User: The target is a GIY-YIG domain-containing protein from Paenibacillaceae.

Target sequence: MDSIQFHELFDDFGLVPSYDKPAVKAYCKEQRGKRGVYAMFDQNFQCLYVGCSIDLKGRLDDHLYCNKLKGHQGEVLFVGVRYVEELDVIERKYIRELNPKLNTFRYNY

Starting nanobody, numbered sequentially along the chain: QVQLQESGGGLVQAGGSLRLSCAASGNTSKVNILGWYRQAPGKEREFVAAIDRGGSTEYADSVKGRFTISRDNAKNTVYLQMNSLKPEDTAVYYCASVNPDYWGQGTQVTVSS

The predicted pose of the binder on its target:
């Protein structure tokens, strides 16, 4: 089976263990004001969640710092980010390609 | 392209120590995370440890307290110091950057009782 090429999907791919709150906070602060699609992975590179935001800091804070990932926030080890203007189109593409474990479809306007 | 070359594997008695090295070469300017995975015969590959350019580390629960990952950014080399080795640590150890894009060829570690 062919493997997904992460360097082709993400502009930034970081080690962000969710149990290390200072590291999470520092990483999320670096994403302030940035717009894009993100994906969260466990230690075996299984994709847990894909989302998008016009402000990645706030969304990643919610998931990792505020523990809003349906009880799975402790499984997150890696975060990938793709900086794009076309949020919905790219998010749907990444959901299809990465098959995230926790995603449900939501309206994003 | 990035090439990863492991070294330092071998045969060691239980309770012993071994140090693995992984040298990264090629277009390494964008390589942030380097890590170690291992695979025993008949088992799935499993995470062992990872380190980023800033020195932040993470370990699998099964190796915490026994293994230490470290990094020499000037040499683009990551090391895995393995102490208090057990027979269940026997595996081929792979160095990896950004899964699954770049992987080394693997180095065999065998721990005898």
């Amino acid at each position: 089976m062919d493997s997904i090429q992460f360097h082709e999907l993400f502009d930034d791919f970081g080690l962000v263990p969710s149990y290390d709150k200072p590291a999470v906070k520092a990483y999320c602060k670096e994403q302030r004001g940035k717009r894009g699609v993100y994906a969260m992975f466990d230690q075996n590179f299984q994709c847990l969640y894909v989302g998008c935001s016009i402000d990645l800091k706030g969304r990643l804070d919610d998931h990792l710092y505020c523990n809003k990932l349906k009880g799975h926030q402790g499984e997150v080890l890696f975060v990938g980010v793709r900086y794009v203007e076309e949020l919905d189109v790219i998010e749907r593409k990444y959901i299809r390609e990465l098959n995230p474990k926790l995603n449900t479809f939501r309206y994003n306007y | 392209q990035v090439q990863l070359q492991e070294s330092g594997g071998g045969l060691v008695q239980a309770g012993g120590s071994l140090r693995l090295s992984c040298a990264a070469s090629g277009n390494t300017s964008k390589v942030n995370i380097l890590g170690w995975y291992r695979q025993a015969p008949g088992k799935e590959r499993e995470f062992v440890a990872a380190i980023d350019r800033g020195g932040s580390t993470e370990y699998a629960d099964s190796v915490k307290g026994r293994f230490t990952i470290s990094r020499d950014n000037a040499k683009n080399t990551v090391y895995l110091q393995m102490n208090s080795l057990k027979p269940e640590d026997t595996a081929v150890y792979y160095c990896a950057s950004v899964n699954p894009d770049y992987w080394g060829q693997g180095t065999q570690v065998t721990v005898s009782s």

Reply: Every structure and binding effect here is computed rather than measured, so read each as a prediction.

User: What does I51L+P100N do to the nanobody?

Reply: The pair is predicted to weaken binding. Originally, I51 in CDR2 only grazes the target's L15, and P100 in CDR3 has no consistent partner. The variant cannot be placed reliably on the target, so the cause is unclear. The starting design remains the current lead.

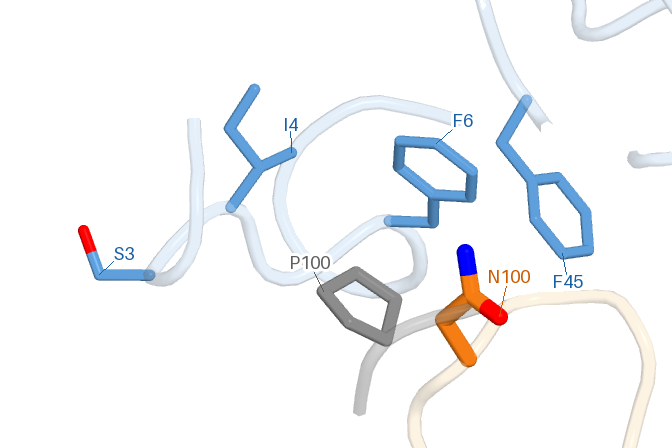
P100N near target residues S3, I4, F6 and F45, with the old side chain gray, the new one orange and target residues blue. The close-ups each come from a single predicted structure, whose polar contacts are dashed; only those that persist from model to model count as bonds in the text.

User: How about I33M, in CDR1?

Reply: Computed binding goes down, so I33 stays. It rests against the target's F13, G14, L15 and F78, a largely hydrophobic patch. Methionine is also hydrophobic but yields no dependable pose. The patch may prefer isoleucine's compact, branched shape to a longer, flexible chain.

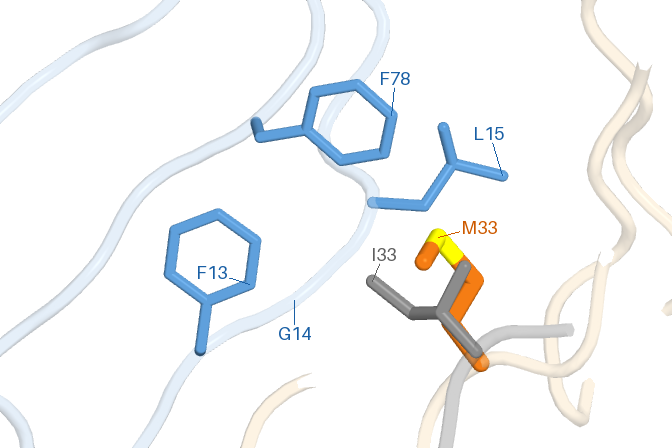
I33M with target residues F13, G14, L15 and F78.

User: What happens with P100L alone?

Reply: Predicted binding is essentially unchanged, and the replacement is not kept. Proline has no stable target contact, and the leucine variant's placement is too uncertain to show whether it gains one.

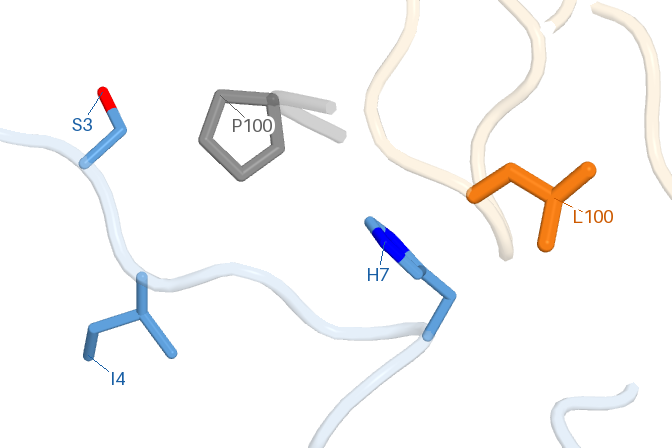
P100L laid onto the earlier design's pose, near target residues S3, I4 and H7.

User: And A50S+I51Y, in CDR2?

Reply: That is a poorer predicted binder, so the current lead stands. Both original residues just brush the target's L15. Added polarity at 50 or bulk at 51 might be unwelcome, but with no trustworthy pose, contacts cannot settle it.

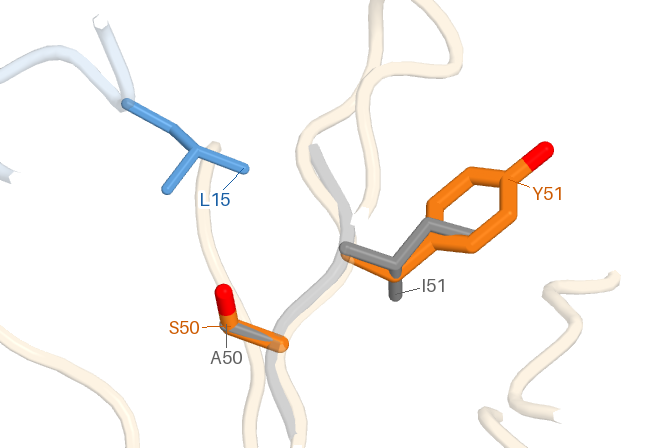
A50S+I51Y laid onto the earlier design's pose, beside target residue L15.

User: What does S56T do in the same loop?

Reply: It is predicted to bind better and becomes the current lead. Serine hardly reaches the target's L15, whereas threonine sits against both L15 and P17. Threonine keeps the hydroxyl and adds a methyl group, which plausibly suits these nonpolar neighbors.

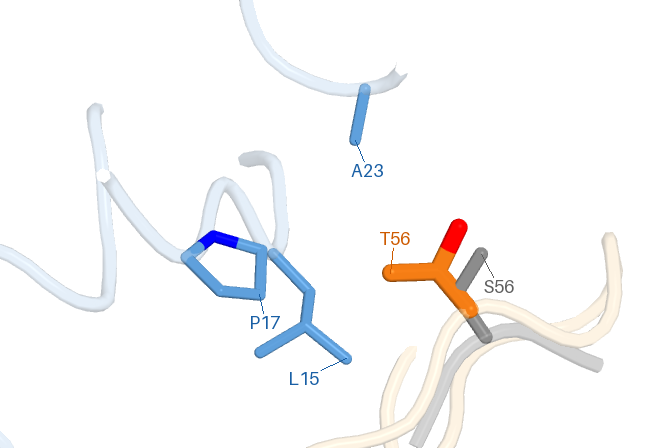
S56T with target residues L15, P17 and A23.

User: How does L34M+P100L fare on that background?

Reply: Computed binding goes up, and both replacements are carried forward. The binder's L100 now lies against the target's H7, although its V98 loses contact with the target's F13. Position 34 in CDR1 has no lasting target contact as either residue. Since P100L alone was neutral on the earlier background, the gain cannot be assigned to either replacement.

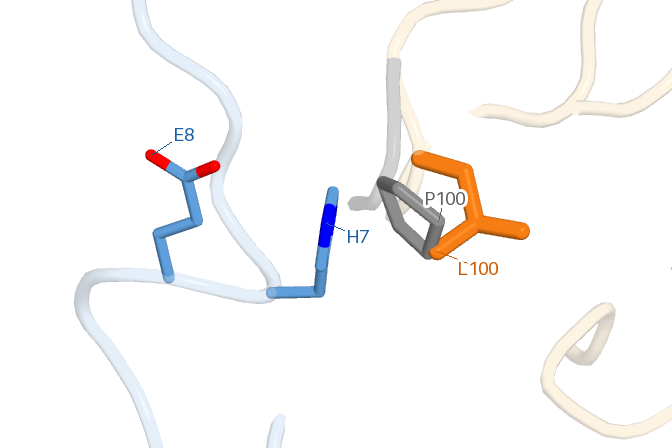
P100L with target residues H7 and E8.

User: What about E58R, a charge reversal in CDR2?

Reply: This step is predicted to strengthen binding and gives the new current lead. Glutamate touches the target's P17 and L77. Arginine keeps those, adds L15, V16 and S18, and hydrogen-bonds to the backbone of V16 and V76, while the binder's T56 slips off the target's L15. Arginine's long stem can cover nonpolar surface while its tip donates hydrogen bonds to backbone carbonyls, which probably explains the gain.

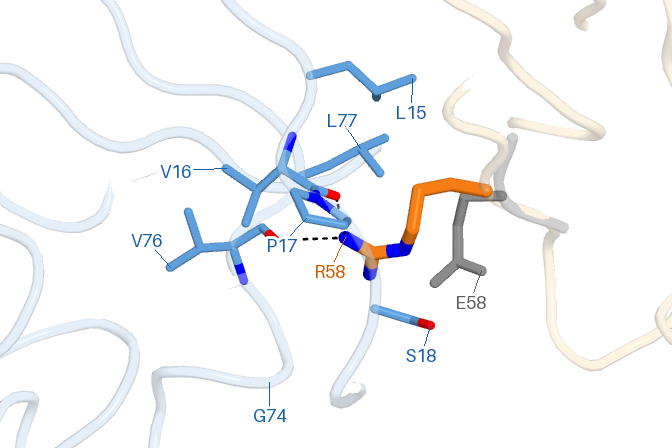
E58R with target residues L15, V16, P17, S18, V76 and L77.

User: What comes of R58Y+D101I?

Reply: The variant is predicted to bind worse and is set aside. Y58 contacts the target's P17, Y19 and L77 but lacks arginine's backbone hydrogen bonds. In CDR3, I101 trades aspartate's hydrogen bond with the target's Q5 for packing against F6 and F45. The binder's T56 also regains the target's L15. The lost hydrogen bonds may outweigh the new packing, though the two replacements cannot be separated.

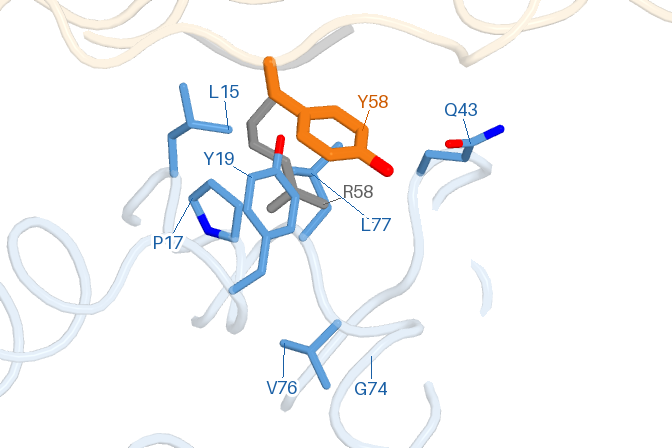
R58Y with target residues L15, P17, Y19, V76 and L77.

User: And I33H+D101T?

Reply: Computed binding drops sharply, and neither is kept. The current lead has I33 on the target's F13, G14, L15 and F78, and D101 hydrogen-bonded to the target's Q5. The variant has no credible pose. A polar histidine on that hydrophobic patch is a reasonable suspect, given the I33M result, but D101T may contribute.

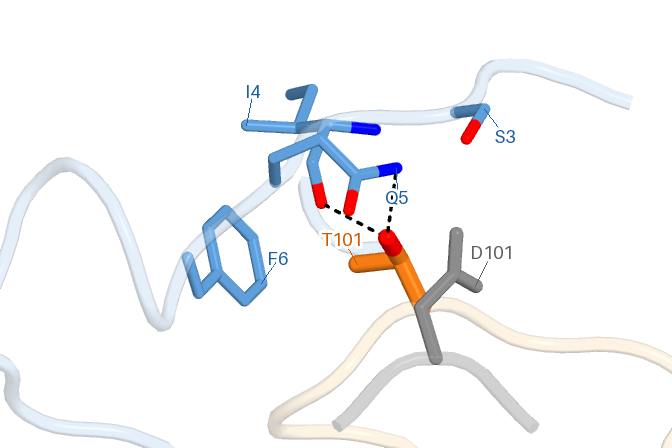
D101T near target residues S3, I4, Q5 and F6.

User: What is the effect of D52Y, in CDR2?

Reply: It is a far poorer predicted binder, so D52 stays. Tyrosine keeps aspartate's contact with the target's L15 and adds a hydrogen bond to E30. The binder's R53 also forms a salt bridge with that glutamate, and its N32 bonds to the target's D12. However, the binder's R58 loses the target's P17, S18 and the V16 backbone bond. The larger ring may shift the loop, costing more than the new contacts return.

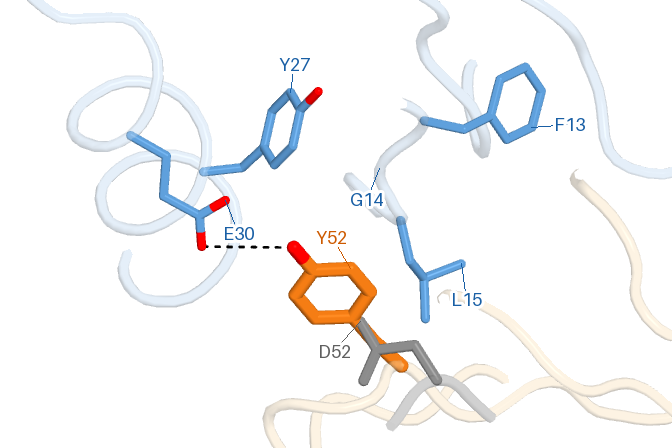
D52Y with target residues F13, G14, L15, Y27 and E30.

User: How does N99E+D101R do in CDR3?

Reply: It is predicted to bind better and takes over as the current lead. E99 keeps asparagine's contact with the target's F13 and adds backbone-to-backbone hydrogen bonds with F6 and H7. R101 gives up aspartate's bond to the target's Q5 but lies along S3, Q5, F6 and F45. The binder's L100 gains a backbone bond to Q5, and its V98 and T56 recover the target's F13 and L15, respectively. CDR3 seems to settle along the target's N-terminal stretch, an effect that belongs to the pair.

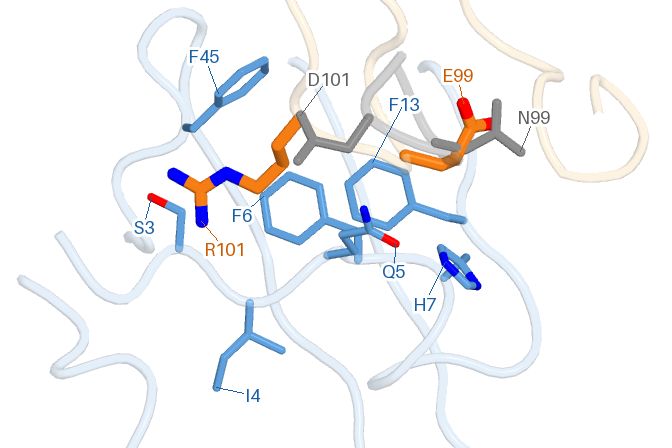
N99E+D101R with target residues S3, Q5, F6, H7, F13 and F45.

User: What about N32M+D52I, across CDR1 and CDR2?

Reply: This pair is predicted to weaken binding greatly and is dropped. M32, like asparagine, only skims the target. I52 presses on the target's G14 and L15, where aspartate now makes only slight contact with L15. Meanwhile the binder's I33 loses the target's F13 and G14, and its R58 loses the V16 backbone bond, turning toward the target's Y19 and G74. The resemblance to D52Y suggests that a bulkier residue at 52 displaces useful neighbors, although N32M is not ruled out.

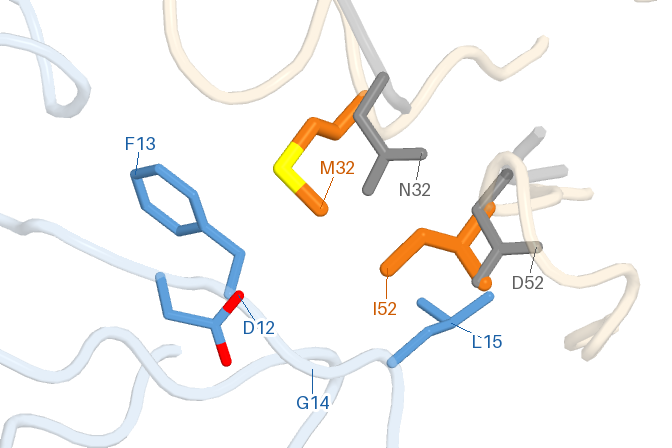
N32M+D52I with target residues D12, F13, G14 and L15.

User: What does L100D+R101Y change?

Reply: Computed binding stays about level, so the current lead holds. D100 keeps the backbone bond to the target's Q5 and hydrogen-bonds to H7, which leucine packs against. Y101 retains the target's S3 and F45, exchanging Q5 and F6 for D2. This part of the loop appears to accept quite different side chains, perhaps because its backbone bonds survive, though opposing effects could also cancel.

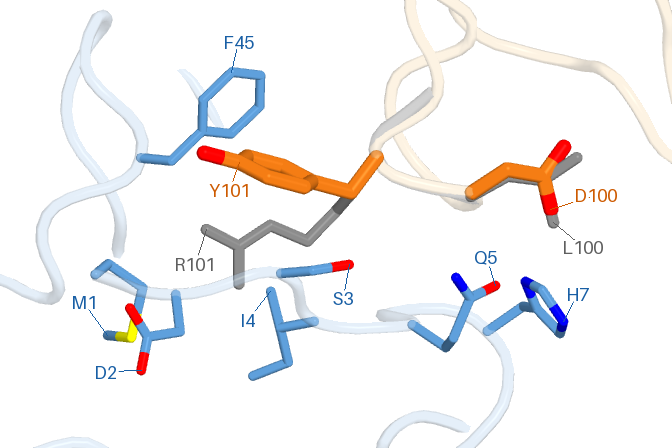
L100D+R101Y with target residues D2, S3, Q5, H7 and F45.

User: And E99N+R101L?

Reply: Computed binding falls, so E99 and R101 remain. The restored N99 still touches the target's F13 but lacks the backbone bonds to F6 and H7. L101 keeps the target's F6 and F45 while losing S3 and Q5. The binder's L100 also loses its bond to Q5, and its V98 leaves F13. Hydrophobic packing at 101 apparently does not make up for the lost backbone pairing.

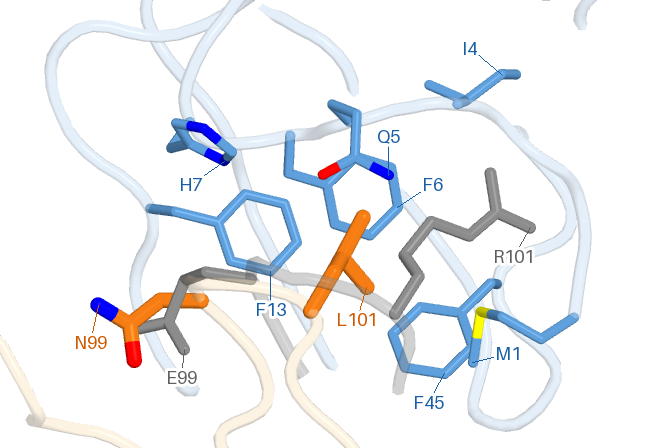
E99N+R101L with target residues Q5, F6, H7, F13 and F45.

User: What happens with Y102F, also in CDR3?

Reply: Predicted binding is much the same, and Y102 is retained. Removing the hydroxyl removes a hydrogen bond to the target's Q5 and leaves phenylalanine without a regular partner. The binder's L100 loses its backbone bond to Q5 too, so those two bonds seem to contribute little.

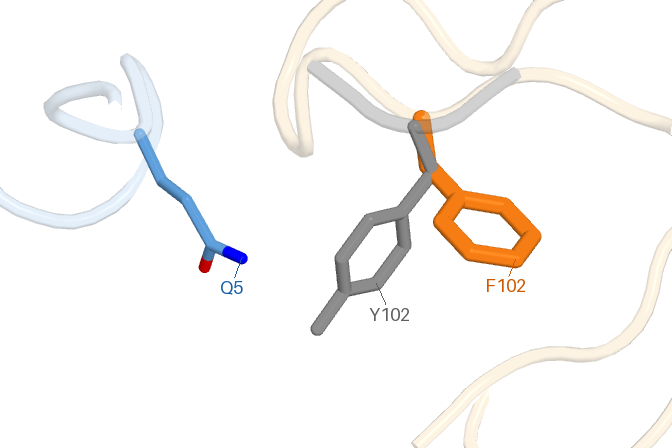
Y102F beside target residue Q5.

User: How about R58I?

Reply: It is predicted to bind much worse, so arginine stays. Isoleucine keeps the target's L15, P17 and L77 and adds Y19, but loses V16 and S18, including the V16 backbone bond. The binder's T56 also leaves the target's P17, and its L100 loses the bond to the target's Q5. This single replacement suggests that position 58 needs arginine's reach and hydrogen-bonding tip as well as nonpolar contact.

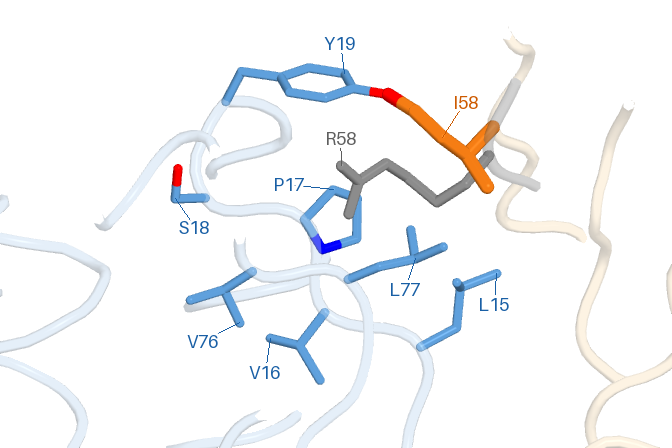
R58I with target residues L15, V16, P17, S18, Y19 and L77.

User: Which design comes out best overall?

Reply: The one carrying L34M+S56T+E58R+N99E+P100L+D101R. It is predicted to bind far better than the starting nanobody, with a confidently modeled interface.

Its sequence: QVQLQESGGGLVQAGGSLRLSCAASGNTSKVNIMGWYRQAPGKEREFVAAIDRGGTTRYADSVKGRFTISRDNAKNTVYLQMNSLKPEDTAVYYCASVELRYWGQGTQVTVSS

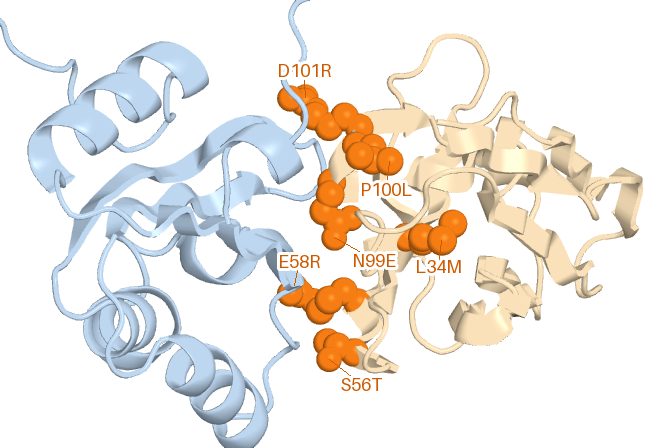
The whole final complex, with the target pale blue, the binder pale orange and side chains that differ from the start as orange spheres.

User: What does this target want from a binder?

Reply: The predictions favor nonpolar coverage of its F13, G14, L15 and F78 patch, chiefly by the binder's branched I33, helped by V98. Beside that, they favor threonine at 56 against the target's L15 and P17, and arginine at 58 to span L15 through S18, touch L77 and bond to the V16 backbone.

In CDR3, they favor E99 with R101, a combination that pairs the loop's backbone with the target's F6 and H7 and lays a long side chain across to F45. Positions 100 and 101 tolerate aspartate and tyrosine together, and the hydroxyl at 102 looks dispensable. The binder's framework aromatics Y37, F47 and W103 cover the target's Q43, F45 and L77, though none was varied.

The predictions argue against methionine or histidine at 33, bulkier residues at 52, and isoleucine or tyrosine at 58, with the firmest evidence from the single replacements I33M, D52Y and R58I. Above all, they favor keeping the binder's I33 and R58 seated over gaining new contacts at their expense.